The target is a putative Zn peptidase from Eubacteriales.

Target sequence: MKNVIHKSVEFLVKKHKTNNPFEIASAENIIVIEEPLGSINGYYNKFVRQKMIHVNSDLSYSKQLFTCGHELGHAIHHPNANTPFLMNNTFYSINKLERQANMFAAQLLIPADIFIYYEGYSFEHISKAEYIPIELLKLRYEMLTSYYNCL

Starting minibinder sequence: MKKEALKKILKLLDEMKTADDEEIVKKFLEIVKIMMKELKSEEKKIELLESIAEFVKKAIKTGFTGPYNNFYNLLSDEFGGLILKFIKLAN

In silico complex, binder last:
């Protein structure tokens, strides 16, 4: 799955010459709806063959960006999974799909050289400095270091 | 590890983002040269060289040229991982 996500992110970025998930969604015929969603960051659904991404308009821009990237991961890798239906599935299956969407967003939005640039800095420092959710930053680090046995 | 070496690597990485395939290979080799110079232990040099060989084998399979086979852009995550391994070995 990591290789599939890696290849899809690289393909989309090269195809559309952008890593902006709003721009990619538009180019991929995915409607993005920005609307108040209360405590929910966003969700993906498909209605009558139309893929839709919903982003909570009350979030900061950086949170909206990562939310859109996460939901784009669902639109690309889980196109037929409706969020309400998945909540009735096993807890394990839901966690796997959410992790994959987080991996998609982390690779799309967190540059591969960020930890080289911030060598010697904590995840907490980088997260505050770059407005990146700390759990996605940690996931990105795990993804990058897994290629070559880094301790 | 010397901070100047890391700054040189970062500059080369930045230049690779807009370079053609010939320049990317040249800059990659310059990064390898810097990394080898910074490592003090023969054991660490060997460990890094093994990872570099793995990376190059993948780069050869995907190609170095062509409209969609840009060396840096196709392998940027794996290249990032390689540099991170160097940083850990140099510290």
């Amino acid at each position: 799955m990591k290789n599939v996500i890696h290849k899809s992110v690289e393909f989309l970025v090269k195809k559309h010459k952008t890593n902006n998930p709003f721009e990619i969604a538009s180019a991929e015929n995915i409607i993005v709806i920005e609307e108040p969603l209360g405590s929910i960051n966003g969700y993906y659904n498909k209605f009558v063959r139309q893929k839709m991404i919903h982003v909570n308009s009350d979030l900061s821009y950086s949170k909206q960006l990562f939310t859109c990237g996460h939901e784009l991961g669902h639109a690309i890798h889980h196109p037929n999974a409706n969020t309400p239906f998945l909540m009735n599935n096993t807890f394990y299956s839901i966690n796997k799909l959410e992790r994959q969407a987080n991996m998609f967003a982390a690779q799309l939005l967190i540059p591969a050289d960020i930890f080289i640039y911030y060598e010697g800095y904590s995840f907490e420092h980088i997260s505050k400095a770059e407005y990146i959710p700390i759990e996605l930053l940690k996931l990105r680090y795990e993804m990058l270091t897994s290629y070559y046995n880094c301790l | 590890m010397k901070k100047e070496a890391l700054k040189k690597i970062l500059k080369l990485l930045d230049e690779m983002k807009t370079a053609d395939d010939e320049e990317i290979v040249k800059k990659f080799l310059e990064i390898v040269k810097i990394m080898m110079k910074e490592l003090k232990s023969e054991e660490k040099k060997i460990e890094l060289l093994e990872s570099i060989a793995e990376f190059v084998k993948k780069a050869i399979k995907t190609g170095f040229t062509g409209p969609y086979n840009n060396f840096y852009n196709l392998l940027s995550d794996e290249f990032g991982g390689l540099i991170l391994k160097f940083i850990k070995l140099a510290n």

All structures and effects on binding described here are computed predictions, not measurements.

## Step 1: Positions 6, 77, 82 and 84

Leu6→Tyr, Asp77→Pro, Leu82→Tyr and Leu84→Ile together score far below the starting binder. Originally, Leu6 rests against target Glu119, Leu82 against target Tyr148, and Leu84 against target Phe115, Ile116 and Leu144, while Asp77 forms a salt bridge with target Arg140. The variant cannot be placed reliably. Proline removes that charge and may disturb helix 4, but any of the four substitutions could contribute.

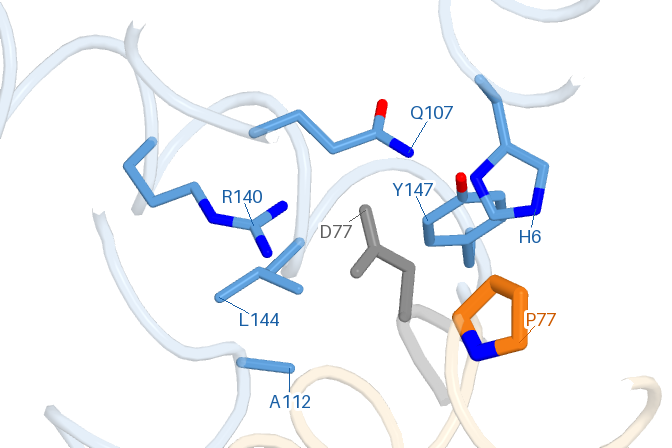
Asp77→Pro overlaid on the earlier pose, with the old side chain gray, the new one orange and target residues, including His6, Arg140 and Tyr147, blue. Here and below, any dashes link polar atoms that lie close in one sampled model; some don't hold up in repeat predictions, and the text doesn't count them.

## Step 2: Position 87

With Ile87→Phe, predicted affinity falls. The branched isoleucine in helix 4 lies against target Ile116 and Glu119. No dependable binding arrangement emerges with phenylalanine, so the contacts leave the loss unexplained.

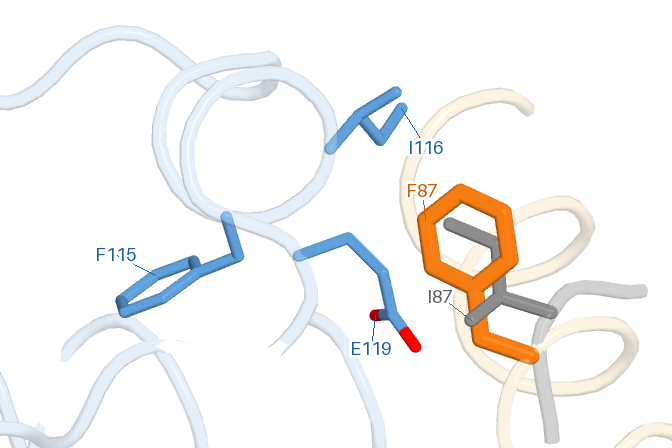
Ile87→Phe beside target Phe115, Ile116 and Glu119.

## Step 3: Position 78

Glu78→Thr is predicted to weaken binding greatly. Glu78, in helix 4, leans on target Tyr147. Threonine is shorter and branches close to the backbone, which may suit the helix poorly, though the variant's placement is too uncertain to confirm this.

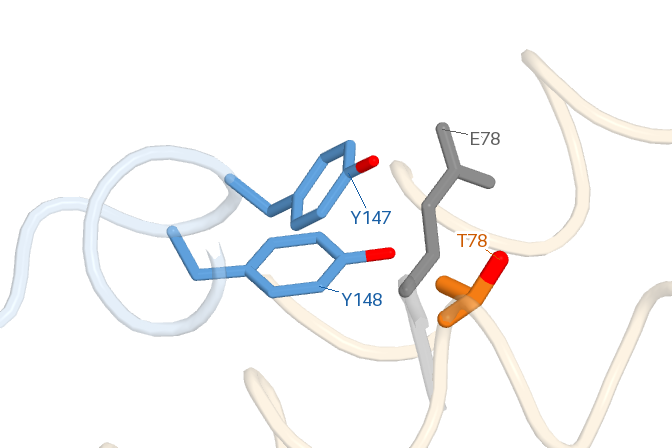
Glu78→Thr overlaid on the earlier pose, near target Tyr147 and Tyr148.

## Step 4: Position 87

The predicted effect of Ile87→Tyr is strongly negative. A bulky ring with a polar hydroxyl replaces the hydrocarbon that meets target Ile116 and Glu119. Burying that hydroxyl might be costly, but there is no trustworthy complex in which to check.

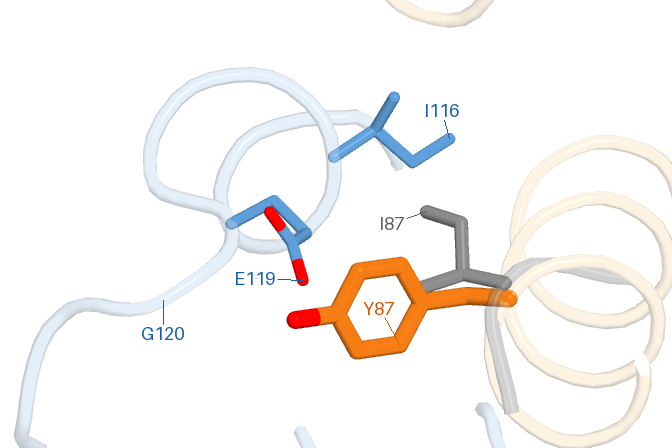
Ile87→Tyr overlaid on the earlier pose, near target Ile116, Glu119 and Gly120.

## Step 5: Positions 6, 13, 74 and 78

Leu6→Asn, Leu13→Ile, Leu74→Phe and Glu78→Val score far below the current lead, still the starting design. Leu13 only grazes target Ile116, as Leu74 does target His6 and Lys14. The firmer contacts at stake are Leu6 with target Glu119 and Glu78 with target Tyr147. Valine branches like threonine and may share its drawback, but with four changes and an uncertain pose, the cause stays open.

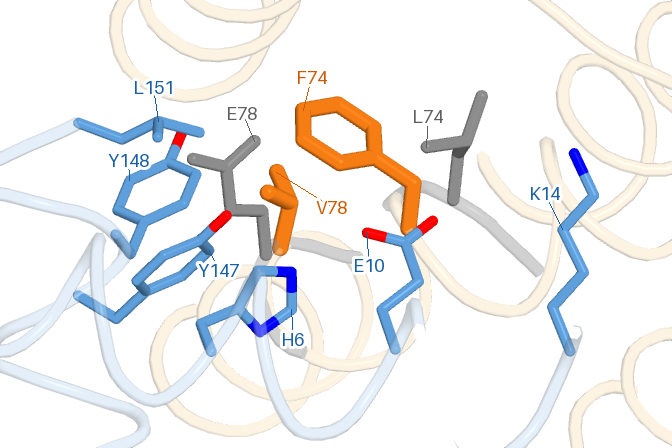
Glu78→Val and Leu74→Phe with target residues including His6, Lys14 and Tyr147.

## Step 6: Position 77

Asp77→Gln makes predicted affinity fall sharply. The aspartate nestles among target His6, Gln107, Leu144 and Tyr147 while pairing with target Arg140. Glutamine is longer and neutral, so it cannot form that salt bridge, and the variant finds no convincing fit. This single substitution suggests that the site prefers a short, negatively charged side chain.

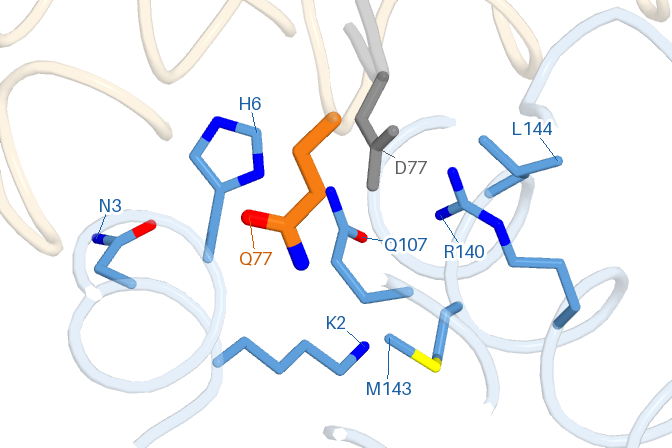
Asp77→Gln among target residues including His6, Gln107, Arg140 and Leu144.

## Step 7: Positions 60, 74, 82 and 91

Together, Ile60→Glu, Leu74→Lys, Leu82→Ile and Asn91→Glu have a large negative predicted effect. Ile60 has no lasting target contact and Leu74 only a marginal one, whereas Leu82 lies on target Tyr148 and Asn91 hydrogen-bonds to target Glu119. A glutamate at 91 could repel that acidic partner, though the unreliable pose allows no firm attribution.

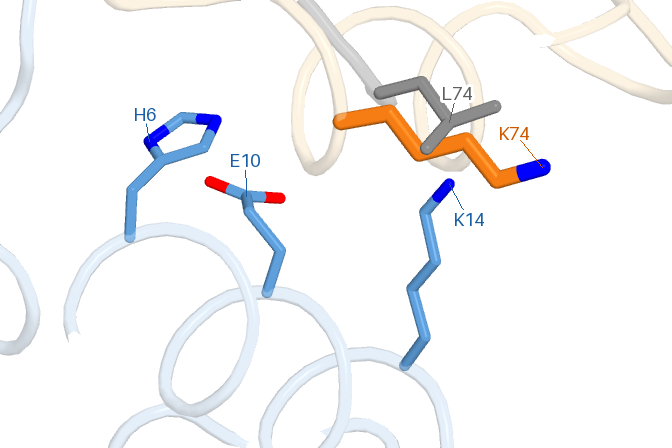
Leu74→Lys overlaid on the earlier pose, near target His6, Glu10 and Lys14.

## Step 8: Position 51

Ser51→Phe scores far below the current lead. This small helix 3 residue shares target Tyr148 with the binder's Glu54, Phe55 and Leu82. Another ring may overcrowd the cluster, although where the variant would sit is unclear.

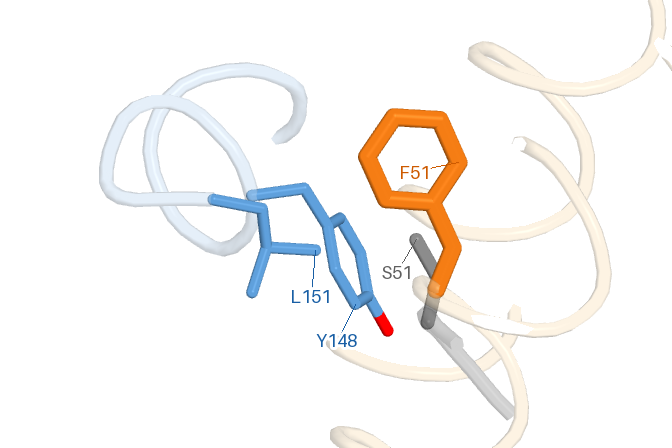
Ser51→Phe beside target Tyr148 and Leu151.

## Step 9: Position 75

With Leu75→Asp, predicted affinity rises, and the variant becomes the current lead. The loop leucine has no consistent partner on the target, while aspartate hydrogen-bonds to target His6. It also comes near the negative charge of target Glu10, so the new bond plausibly outweighs some repulsion.

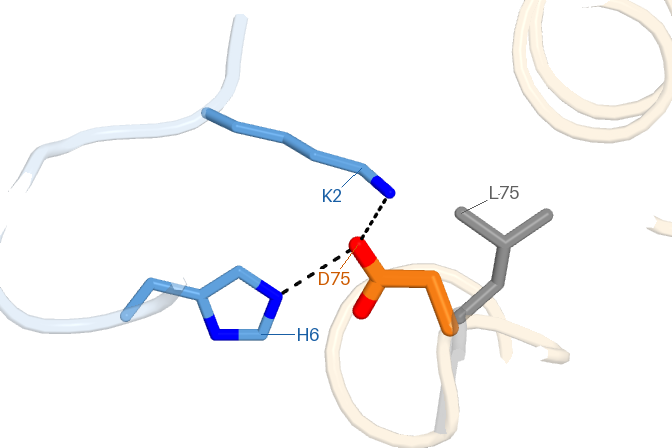
Leu75→Asp near target Lys2 and His6.

## Step 10: Positions 6, 13, 70 and 75

Leu6→Ala, Leu13→Glu, Asn70→Tyr and Asp75→Tyr are predicted to weaken binding substantially. In helix 1, Ala6 loses the packing against target Glu119 and merely brushes target Ile116, while Glu13 presses its negative charge against target Asp113. Tyr75 gives up the hydrogen bond to target His6, and loop position 70 makes no regular contact either way. Binder Leu84 gains contact with target Tyr141, apparently too little to compensate.

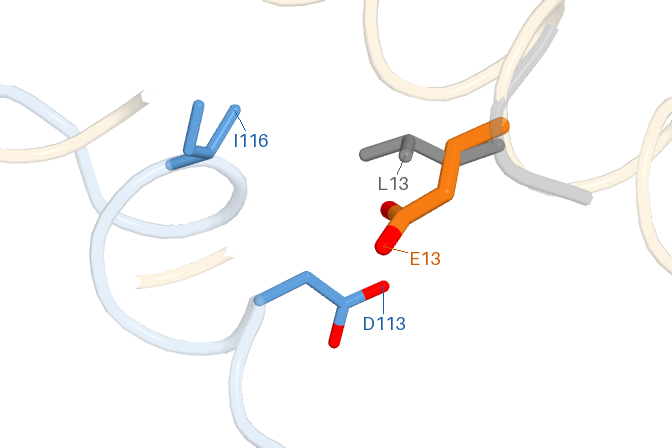
Leu13→Glu beside target Asp113 and Ile116.

## Step 11: Position 87

Ile87→Phe, now made on the lead carrying Asp75, scores far below it. Isoleucine's packing against target Ile116 and Glu119 again gives way to a poorly defined complex. Asp75 is evidently not enough to make this substitution favorable.

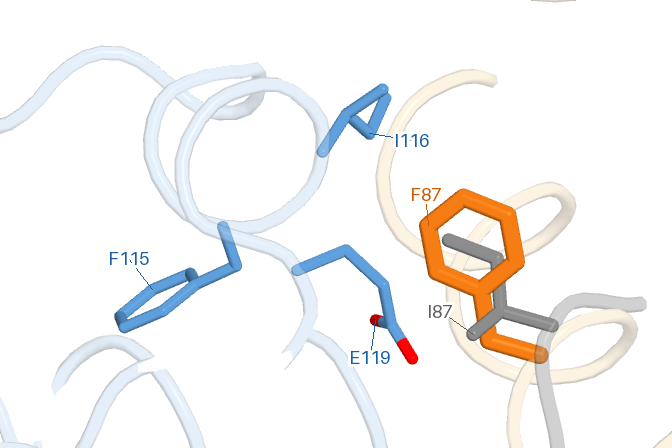
Ile87→Phe with target Phe115, Ile116 and Glu119.

## Step 12: Position 78

The predicted effect of Glu78→Ala is negative. Alanine still reaches target Tyr147, as glutamate does, but offers less surface and no charge. The loss is milder than with threonine on the earlier lead, perhaps because alanine is well suited to a helix.

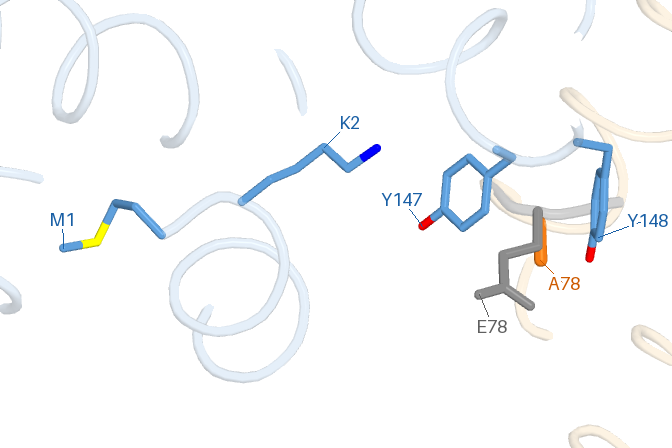
Glu78→Ala near target Met1, Lys2, Tyr147 and Tyr148.

## Step 13: Positions 62, 72, 77 and 78

With Thr62→Ala, Tyr72→Trp, Asp77→Tyr and Glu78→Lys, predicted affinity falls steeply. Neither Thr62 nor Tyr72 regularly touches the target, whereas both acidic residues contact target Tyr147. Losing the salt bridge to target Arg140 is a reasonable suspect, given step 6, but the variant yields no credible pose to inspect.

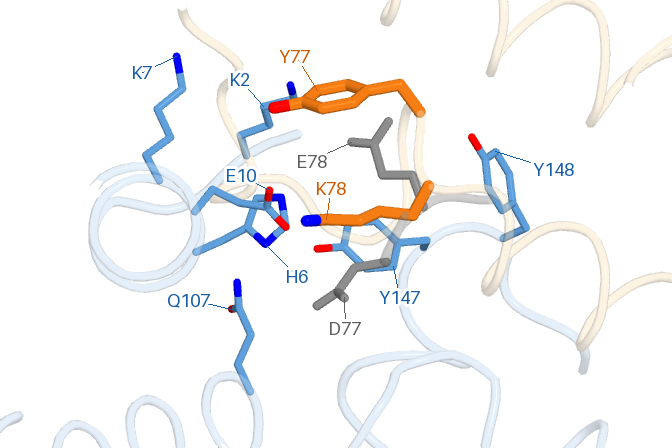
Asp77→Tyr and Glu78→Lys overlaid on the earlier pose, near target residues including His6, Gln107 and Tyr147.

## Step 14: Position 13

Leu13→Val is predicted to weaken binding markedly. Leucine skims target Asp113 and Ile116, while the shorter valine loses touch and the binder shifts. New hydrogen bonds join binder Lys58 to target Tyr147, binder Asp77 to target Gln107, and the backbones of binder Asp75 and target Ala112. However, Leu6 leaves target Glu119 and Leu10 leaves target Ile116. Keeping helix 1 seated seems to matter more than those added bonds.

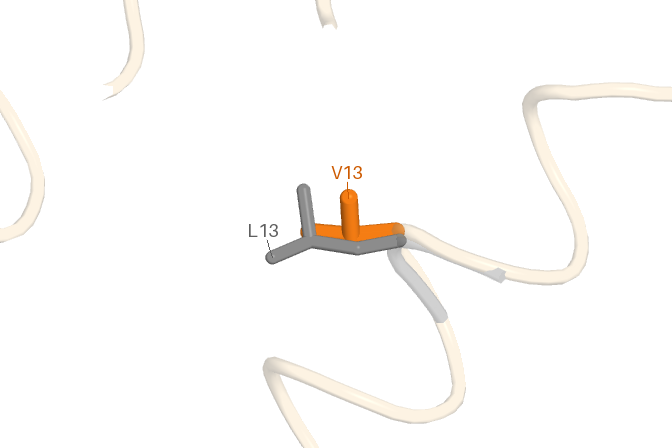
Leu13→Val with the old binder overlaid on the new pose and no target residue close enough to draw.

## Step 15: Positions 10, 78, 80 and 87

Leu10→Ile, Glu78→Ala, Gly80→Ile and Ile87→Phe together score above the current lead, and all four are carried forward. Where Gly80 in helix 4 hardly reaches target Ala112, isoleucine fits against target Ala112, Asp113 and Ile116. Ile10 keeps target Tyr117 but releases Ile116. Ala78 retains target Tyr147, and Phe87 retains target Ile116 and Glu119.

Elsewhere, binder Asp14 and Lys17 gain hydrogen bonds to target Tyr117, and Leu84 gains packing on target Ile116, while Asp77 loses its contact with target Gln107. Since Ala78 and Phe87 are each unfavorable alone, context clearly matters. Filling the space beside glycine is an attractive explanation, but no variant isolates Ile80 or Ile10.

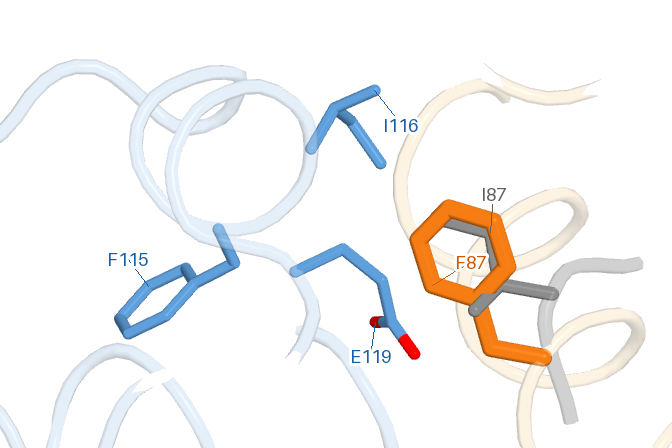
Ile87→Phe alongside target Phe115, Ile116 and Glu119.

## Step 16: Position 47

Glu47→Asp is predicted to strengthen binding and is kept. The glutamate in helix 3 makes only glancing contact with target Leu151. Aspartate settles against that residue and hydrogen-bonds to its backbone, suggesting that the shorter side chain positions the same charge better.

Binder Lys85 also trades a hydrogen bond to the backbone of target Tyr148 for one to that of Asn149, against which it now rests. Binder Leu89 gains contact with target Cys150.

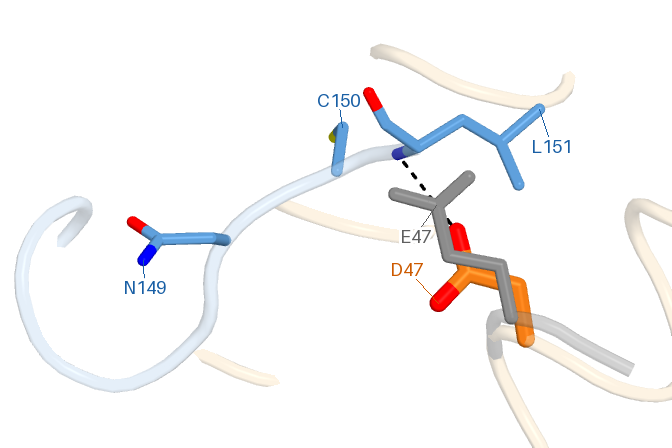
Glu47→Asp beside target Asn149, Cys150 and Leu151.

## The resulting design

The best design overall comes from step 16. It carries Leu10→Ile, Glu47→Asp, Leu75→Asp, Glu78→Ala, Gly80→Ile and Ile87→Phe, and scores far above the start, with a confidently modelled interface.

Final sequence: MKKEALKKIIKLLDEMKTADDEEIVKKFLEIVKIMMKELKSEEKKIDLLESIAEFVKKAIKTGFTGPYNNFYNLDSDAFIGLILKFFKLAN

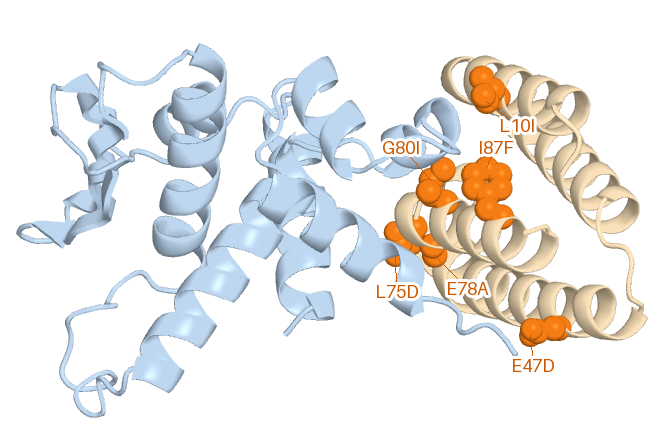
The whole final complex, with the target pale blue, the binder pale orange and side chains that differ from the start as orange spheres.

## What this target wants from a binder

The predictions favor a hydrophobic face on helix 4, with Ile80, Ile83, Leu84 and Phe87 gathered around target Ile116. On the same helix they favor aspartate at 77, paired with target Arg140. Helix 1 contributes aliphatic side chains at 6, 10 and 13, hydrogen bonds from Asp14 and Lys17 to target Tyr117, and a salt bridge from Lys17 to target Asp113.

At the target's C-terminal end, the favored binder has a small serine at 51 and leucine at 82 against target Tyr148, and a short acid at 47 for the backbone of target Leu151. Its Lys85, Lys88 and Leu89 lie against target Cys150. Aspartate is also preferred at loop position 75, although its hydrogen bond to target His6 is not among the final contacts.

The predictions argue against replacing Asp77, putting a large ring at 51, shortening Leu13 to valine, or introducing threonine at 78 or tyrosine at 87. An acid at 13 facing target Asp113 is suspect too, though seen only in combination. Ala78 and Phe87 are favored only as part of the set with Ile10 and Ile80, and neither is expected to help alone.